Recognition of a Basic, Partly Greasy Surface on a YurZ-Family Protein by a Helical Minibinder

This surface poses a mixed chemical problem. Arginines crowd one part of it and call for acidic partners, while nearby aliphatic residues, a proline and a tyrosine offer little to a charged group and favor close nonpolar contact. A binder must satisfy both on one face. The target is the alkylhydroperoxidase/carboxymuconolactone decarboxylase family protein YurZ from Micrococcales, and the binder is a 93-residue helical minibinder. All structures and outcomes here are computed by a structure prediction model, and none has been confirmed by experiment.

Target sequence: MDHSERLRRLVLDVQPEDPPCASATPVSLDARTRCLVRFAALVAVDASSPSVRHEIDHAVSEGASAEDIVDVLEAIGPLVGRAKVVTAAPRVAIALGVDLDLLGEY

Starting binder sequence: MSREEENTLKEFMILVKHLIKEYEKGDLDEELADAIIALSRSIDRDIFKRAVKNAEPEERNEVIEKIEKLKEIFREKGFYEQYNAIDELEKLI

Predicted starting complex, target first:
């Protein structure tokens, strides 16, 4: 199934189907990238702390680096606003095992 | 206390201490203070309540102290929505 048909289904059907039918299309975005996209979306909608941390852990399990995750926060900041990035940063630090004392926090 | 309780309390205190530090530097504006509103919307309130209840007395006292300090700051600066958001969290504990 090409991208035009996939888009058509999204516009007209609006509801995601259950597991893809037998003619599944190869996924263009690899698993790491999909996790990073989901992480960004969770930050943007003020998703729960456990949900955000779970998606960070999932991204790491799929090969995302700490730098990748920080890059995402920096990239979306102008779109979602400082408040959401500042709220999310401690969650990222906890999920990655970063000691914020070493980052100069109080 | 459970891992989720520890993480929730840690993320809360990191944010609150950061905002206080930014105020002390003269860098706390209303947009940055809105981080408390985003936290209030996204923090698991049942876990937060249990985390504070299960914390050691010294840690629980620090939570209350930092919340009260931040409320004083928000009142001084006229950040009333942010004041109300952190006050709601304080009422859980």
């Amino acid at each position: 199934m090409d991208h035009s048909e996939r888009l058509r289904r999204l516009v007209l059907d609006v509801q995601p189907e259950d597991p893809p039918c037998a003619s599944a299309t190869p996924v263009s975005l690899d698993a790491r990238t999909r996790c990073l996209v989901r992480f960004a979306a969770l930050v943007a909608v003020d998703a729960s702390s456990p949900s955000v941390r779970h998606e960070i852990d999932h991204a790491v399990s799929e090969g995302a680096s700490a730098e990748d995750i920080v890059d995402v926060l920096e990239a979306i900041g102008p779109l979602v606003g400082r408040a959401k990035v500042v709220t999310a940063a401690p969650r990222v630090a906890i999920a990655l095992g970063v000691d914020l004392d070493l980052l100069g926090e109080y | 206390m459970s891992r989720e309780e520890e993480n929730t309390l840690k993320e809360f205190m990191i944010l609150v201490k950061h905002l206080i530090k930014e105020y002390e530097k003269g860098d706390l504006d209303e947009e940055l203070a809105d981080a408390i509103i985003a936290l209030s919307r996204s923090i698991d309130r049942d876990i937060f309540k249990r985390a504070v209840k299960n914390a050691e007395p010294e840690e629980r006292n620090e939570v209350i102290e930092k919340i009260e300090k931040l409320k004083e700051i928000f009142r001084e600066k006229g950040f009333y929505e942010q004041y109300n958001a952190i006050d709601e969290l304080e009422k859980l504990i």

In the starting model, the binder's first two helices carry the interface. On helix 1, Glu4 and Glu11 form salt bridges with the target's Arg53, and Glu11 also pairs with Arg91 and hydrogen-bonds to Ser49. Asn7 and Lys10 lie against the target's Ile94, Ile14 against Pro90 and Leu100, and Leu15 against Val86. Lys21 hydrogen-bonds to the backbone of Gly104. Asp29, in the loop, and Glu31, on helix 2, pair with Arg82. Further along helix 2, Leu32 and Ala35 meet Val86, and Ser42 hydrogen-bonds to Ser49 and Arg91. Every mutation below is in the binder, and each candidate is compared with the running best.

1. The first candidate is Ala38Tyr. Summed up in a word, its predicted effect is better, and it becomes the running best. In the starting design, the small Ala38 on helix 2 touches only the target's Thr87. Tyr38 still meets Thr87 and adds Asp46, Ala83 and Lys84, while the neighboring Leu39 loses its own contact with Thr87. The likely reason is size: the larger aromatic side chain covers more of the target.

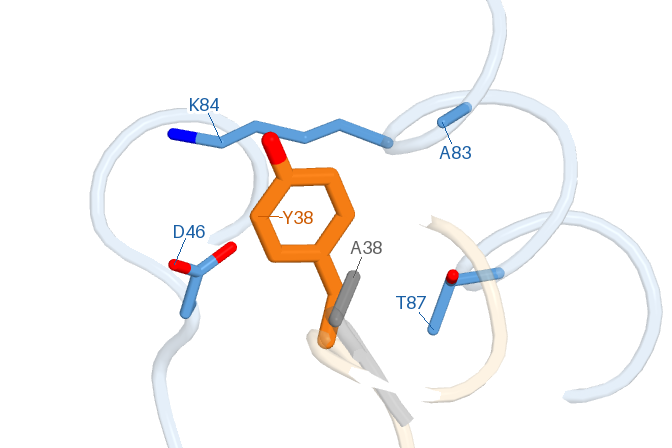
Ala38Tyr, with the old side chain in gray, the new one in orange and the target's Asp46, Ala83, Lys84 and Thr87 in blue. In every panel, a dashed line is a polar contact in that particular model; the text follows the consensus of the predictions, so the two can differ.

2. The next candidate is Ala35Leu + Lys66Pro. With both introduced into the binder, predicted binding to the target weakens greatly, and the running best stands. Ala35, on helix 2, sits against the target's Ala83 and Val86, and its backbone hydrogen-bonds to Thr87. Lys66, on helix 4, has no steady contact with the target. The model cannot place the mutated binder with confidence, so there are no new contacts to read. Leucine's added bulk or proline's tendency to disrupt helices could be responsible, and this pair cannot separate them.

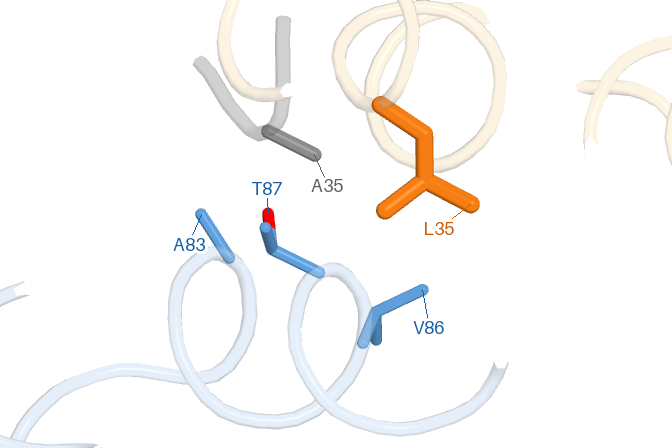
Ala35Leu, with the target's Ala83, Val86 and Thr87.

3. Annotation for Lys25Arg: probably a neutral change, by prediction. The running best is kept. Lys25, near the end of helix 1, makes no steady contact with the target, and Arg25 only grazes the target's Glu105. Since the positive charge is the same and the new contact is marginal, little change is to be expected.

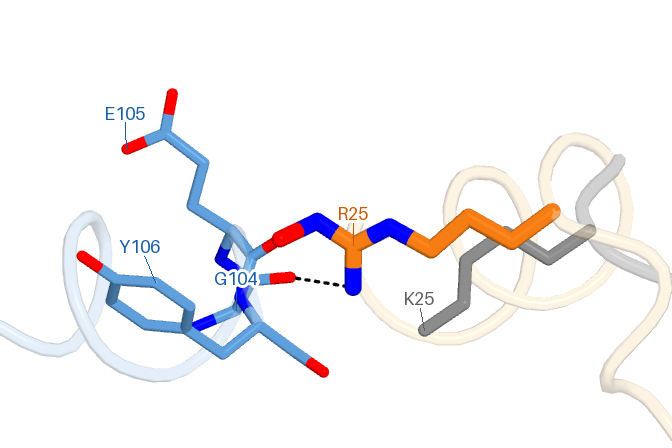
Lys25Arg, with the target's Gly104, Glu105 and Tyr106.

4. The candidate Lys21Asn, in a word, is predicted to be neutral, and it is not carried forward. In the running best, Lys21 on helix 1 lies against the target's Tyr106, and the shorter, uncharged Asn21 does the same. The shared contact may be why the exchange matters so little.

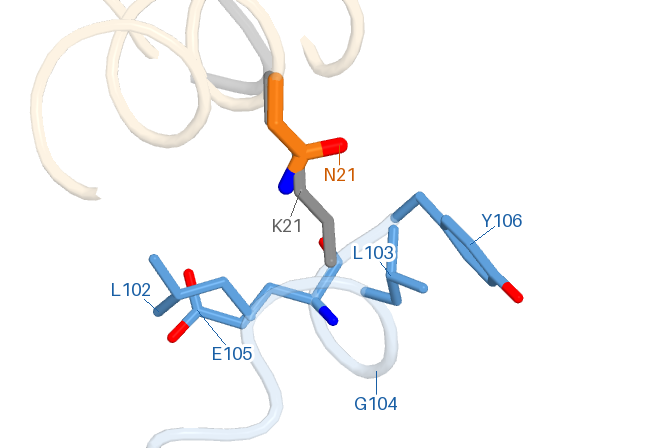
Lys21Asn, with the target's Leu102, Leu103, Gly104, Glu105 and Tyr106.

5. Next comes His18Ile + Ile47Leu. If the pair is introduced, binding to the target is predicted to stay about the same, so the running best is unchanged. His18, on helix 1, lightly touches the target's Val86, and Ile18 lightly touches Val86, Pro90 and Leu102. Residue 47, on helix 3, has no steady contact in either form. Elsewhere in the binder, Glu22 gains a salt bridge with the target's Arg82 and Ser42 gains contact with Asp46, while Ala35 loses Val86. These modest gains and the loss may offset one another.

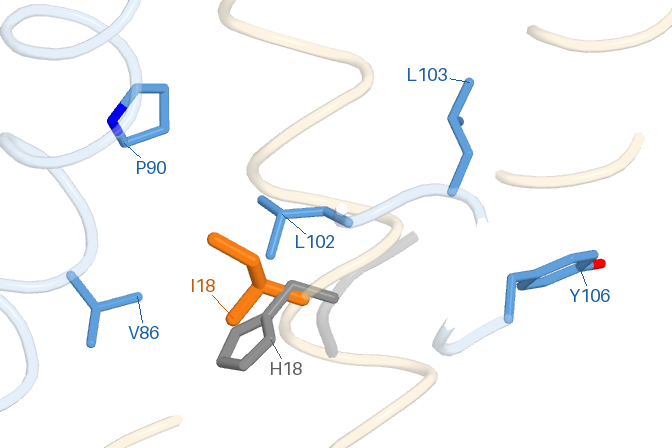
His18Ile, with the target's Val86, Pro90, Leu102, Leu103 and Tyr106.

6. Annotation for Lys21Arg: by prediction, probably a neutral change. Lysine stays at this position. The contact between Lys21 and the target's Tyr106 disappears, and Arg21 brushes only Leu102. The charge is preserved but finds no acidic partner in this model, which may explain the lack of benefit.

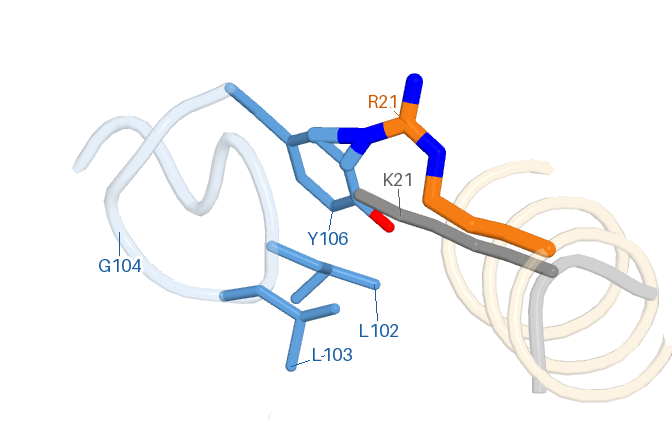
Lys21Arg, with the target's Leu102, Leu103, Gly104 and Tyr106.

7. The candidate Glu4Asp + Asp29Glu + Tyr38Asn is, in a word, much worse by prediction, and it is dropped. Asp4 keeps the salt bridge with the target's Arg53, but Glu29 no longer holds Arg82. Asn38 retains Asp46 and Thr87 while giving up Ala83 and Lys84. Elsewhere, Asn7 gains Arg53, and Ser42 gains Asp46 but loses its backbone-to-backbone hydrogen bond with Ser49. The small, polar asparagine covers less surface than tyrosine, which may contribute, though the three mutations cannot be told apart.

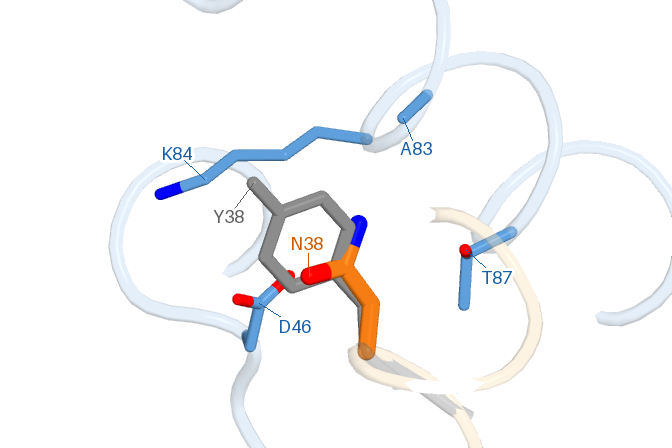
Tyr38Asn, with the target's Asp46, Ala83, Lys84 and Thr87.

8. With Asp34Ile + Ile43Val introduced, predicted binding to the target weakens, and the running best stands. On helix 2, Asp34 only skims the target's Ala83, whereas Ile34 meets it firmly. In the following loop, Val43 loses a slight contact with Arg91. The binder's Arg41 also loses its salt bridge with Asp46, and Ser42 its backbone hydrogen bond with Ser49. The lost polar contacts may outweigh the small nonpolar gain, but the pair does not show which mutation is to blame.

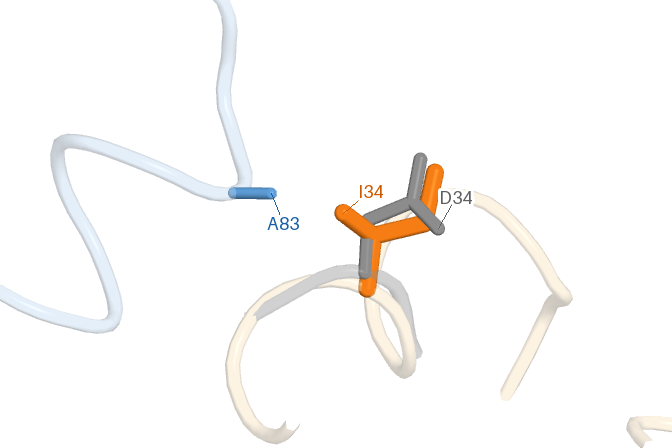
Asp34Ile, with the target's Ala83.

9. Annotation for Lys10Val + Ile20Val + Tyr38Ala: probably a worse binder, as modelled. It is not adopted. Val10 keeps the contact with the target's Ile94, and residue 20 touches nothing steadily before or after. Ala38 holds Lys84 and Thr87 but loses Asp46 and Ala83. New contacts appear from Asn7 to Arg53, Glu11 to Ile94 and Leu39 to Thr87, without rescuing the prediction. The loss of tyrosine's surface is a plausible cause, given the first candidate, but the other two mutations may share in it.

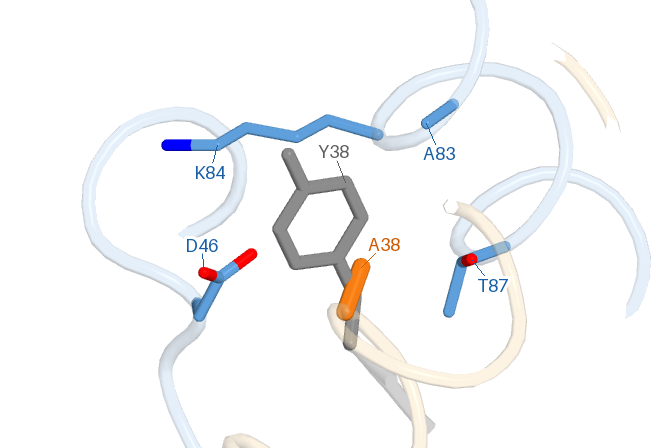
Tyr38Ala, with the target's Asp46, Ala83, Lys84 and Thr87.

10. The candidate Lys21Leu + Leu32Trp is predicted, in a word, to be worse, and the running best is retained. Leu21 keeps the target's Tyr106 and adds Leu103. On helix 2, Leu32 sits against Val86, and Trp32 meets both Val86 and Arg82. Each new side chain therefore touches more of the target than the old one, and the contacts do not explain the decline.

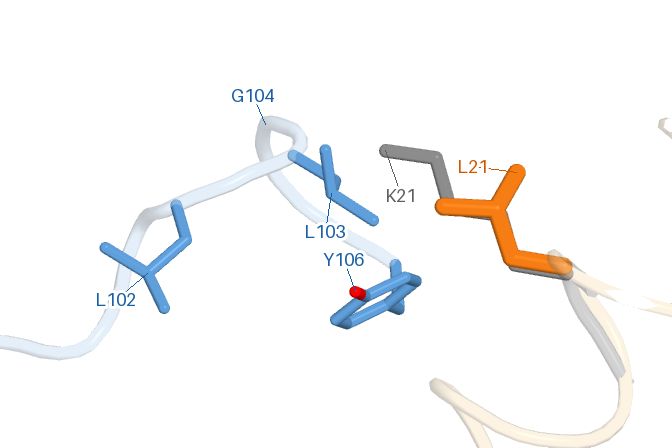
Lys21Leu, with the target's Leu102, Leu103, Gly104 and Tyr106.

11. If Glu11Met + Ala35Leu is introduced, binding to the target is predicted to weaken greatly, and the pair is rejected. Glu11, on helix 1, forms salt bridges with the target's Arg53 and Arg91 and hydrogen-bonds to Ser49. Ala35 makes the close contacts described for the second candidate. Again the model yields no trustworthy placement. Methionine cannot form a salt bridge, which is a likely part of the cost. Ala35Leu is now present in two severe losses, but never alone.

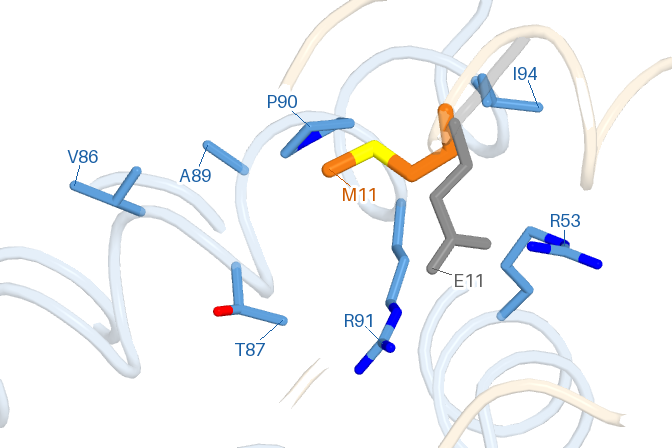
Glu11Met, laid onto the earlier design's pose, with the target's Arg53, Val86, Thr87, Ala89, Pro90, Arg91 and Ile94.

12. Annotation for Lys21Leu + Asp27Tyr: probably a neutral change, by prediction, and not carried forward. Leu21 gives up the target's Tyr106 for a faint touch on Gly104. Residue 27, in the loop after helix 1, has no steady contact as aspartate or as tyrosine. With so little gained or lost at the surface, a flat result is unsurprising.

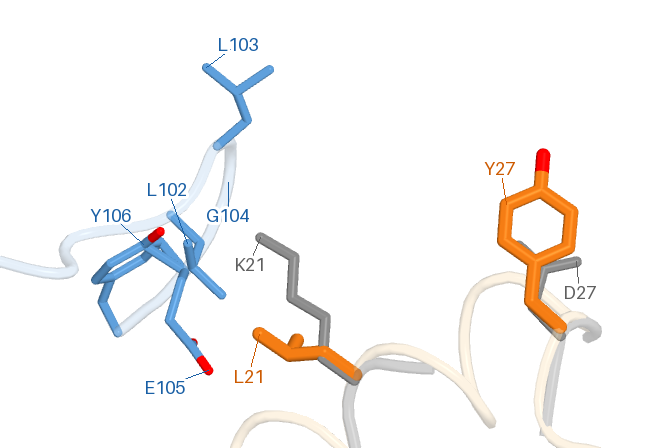
Lys21Leu + Asp27Tyr, with the target's Leu102, Leu103, Gly104, Glu105 and Tyr106.

13. The candidate Lys66Phe, in a word, is neutral by prediction, and the running best remains. Neither Lys66 nor Phe66, on helix 4, makes steady contact with the target. A position away from the interface can probably change from charged to aromatic at little cost to binding.

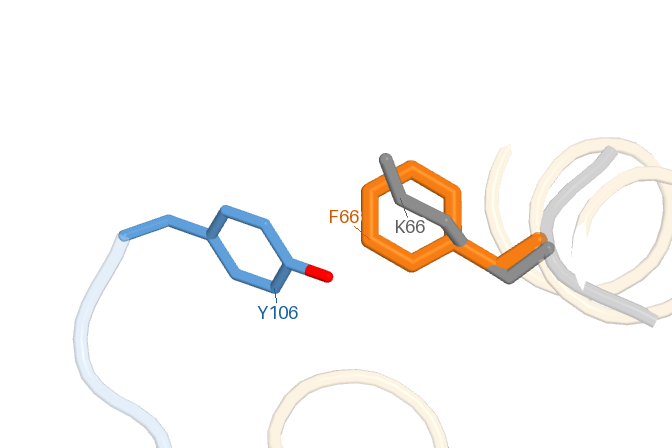
Lys66Phe, with the target's Tyr106.

14. With Asn7Asp + Lys21Arg + Glu22Lys introduced, predicted binding to the target improves, and all three mutations join Tyr38 in the running best. Asp7 keeps the contact with the target's Ile94, and Lys22 touches nothing steadily. Arg21 now forms a salt bridge with Glu105, hydrogen-bonds to the backbone of Leu102 and Leu103, and lies against Leu103. Ser42 gains Asp46, while Arg41 loses its salt bridge there. Opposite charges at Arg21 and Glu105 may help, but Lys21Arg alone was neutral, so the credit belongs to the set.

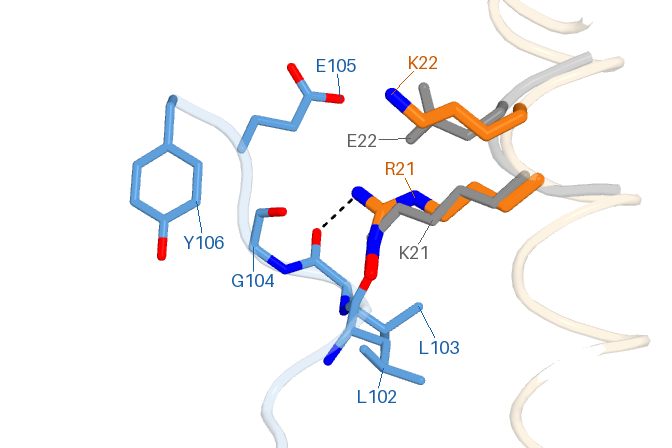
Lys21Arg + Glu22Lys, with the target's Leu102, Leu103, Gly104, Glu105 and Tyr106.

15. Annotation for Asp29Glu: as modelled, probably a neutral change. Aspartate is kept. Both acids, in the loop before helix 2, form a salt bridge with the target's Arg82. The preserved charge fits the flat result, and suggests that this exchange alone does not account for the seventh candidate's large loss.

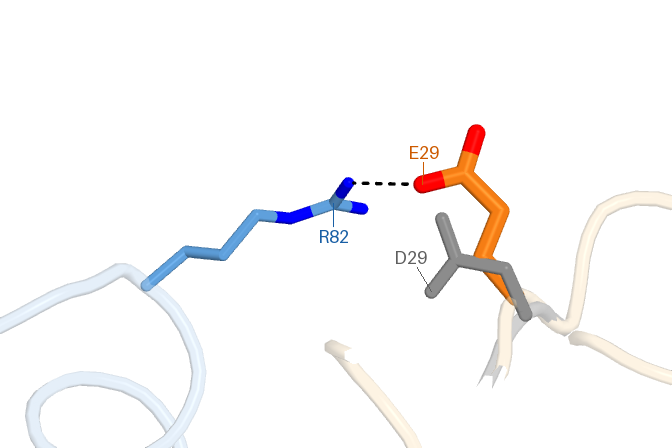
Asp29Glu, with the target's Arg82.

16. The candidate Arg21Glu + Glu31Gln + Leu32Ile is, in a word, worse by prediction, and it is set aside. Glu21 still rests on the target's Leu103 and hydrogen-bonds to the backbone of Gly104, but the salt bridge with Glu105 is gone. Gln31 replaces a salt bridge to Arg82 with a hydrogen bond. Ile32 exchanges Val86 for Arg82. Two lost charge pairs are a reasonable explanation, though no single mutation can be held responsible.

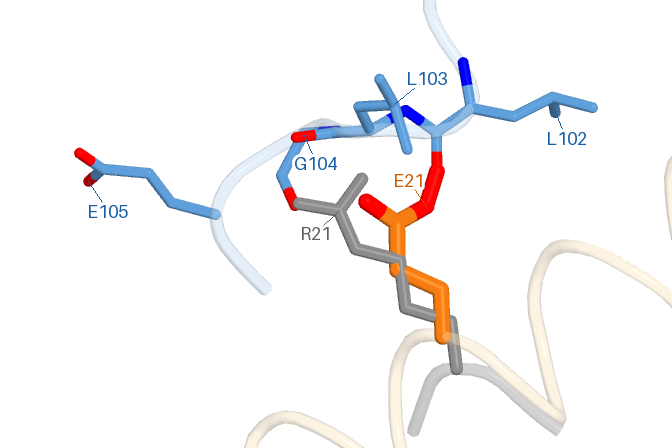
Arg21Glu, with the target's Leu102, Leu103, Gly104 and Glu105.

17. If His18Val + Asp27Glu is introduced, binding to the target is predicted to improve, and both mutations enter the running best. Val18 lightly touches the target's Val86 and Leu102, where His18 touched only Val86. Glu27 hydrogen-bonds to Tyr106, which Asp27 did not reach. Among the binder's other residues, Ile14 gains Leu100, Lys17 gains Leu102 and Arg21 gains Tyr106, while Ala35 loses Val86 and Ser42 loses Asp46. Glutamate's extra length may help it reach Tyr106, but the pair shares the credit.

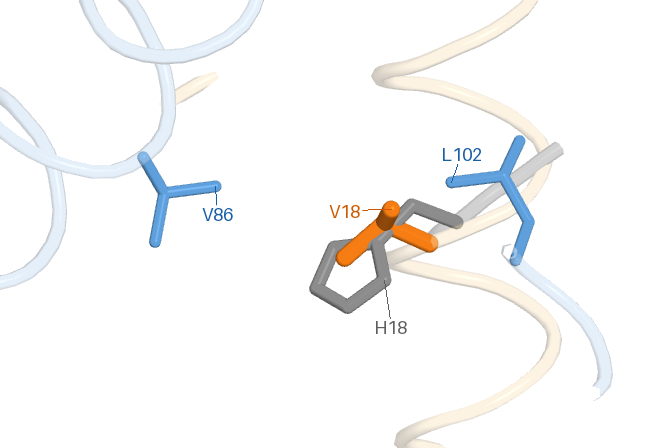
His18Val, with the target's Val86 and Leu102.

The overall best is this last running best, which carries Asn7Asp, His18Val, Lys21Arg, Glu22Lys, Asp27Glu and Ala38Tyr. It is predicted to bind far better than the starting design.

Final binder sequence: MSREEEDTLKEFMILVKVLIRKYEKGELDEELADAIIYLSRSIDRDIFKRAVKNAEPEERNEVIEKIEKLKEIFREKGFYEQYNAIDELEKLI

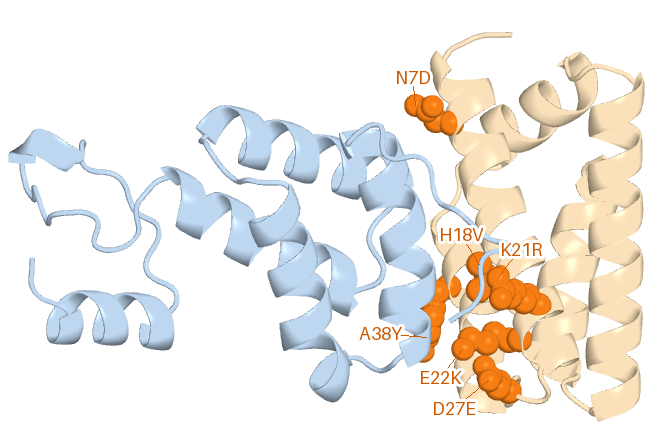
The whole final complex, with the target in pale blue, the binder in pale orange and the side chains that differ from the start as orange spheres.

What this target wants, as far as the predictions show, is an acidic edge beside a close-fitting nonpolar face. Binder positions 4, 11, 29 and 31 answer the target's Arg53, Arg82 and Arg91, and the models favor acids there. At position 29, aspartate and glutamate serve about equally well. Replacing the acid at 11 or 31 accompanied losses, though always alongside other mutations.

Position 38 favors a large aromatic side chain: tyrosine improved on alanine by itself, and the candidates that removed it fell. Position 35 appears to need something small, since both candidates with leucine there failed badly, although neither isolates it. At position 32, leucine against Val86 is the safest choice, as the candidates with tryptophan or isoleucine were worse, again in company.

Position 21 is more forgiving. Asparagine and arginine were each neutral alone in place of lysine, and arginine appears in the best design, where it meets the backbone of Leu102, Leu103 and Gly104. Glutamate there came with a loss. Around Leu102 and Tyr106, valine at 18 and glutamate at 27 are favored as a pair.

The predictions advise against giving up salt bridges to the arginines, adding bulk at position 35 or trimming position 38. They also caution against counting contacts alone, because tryptophan at 32 and isoleucine at 34 both touched more of the target in candidates that were predicted to be worse.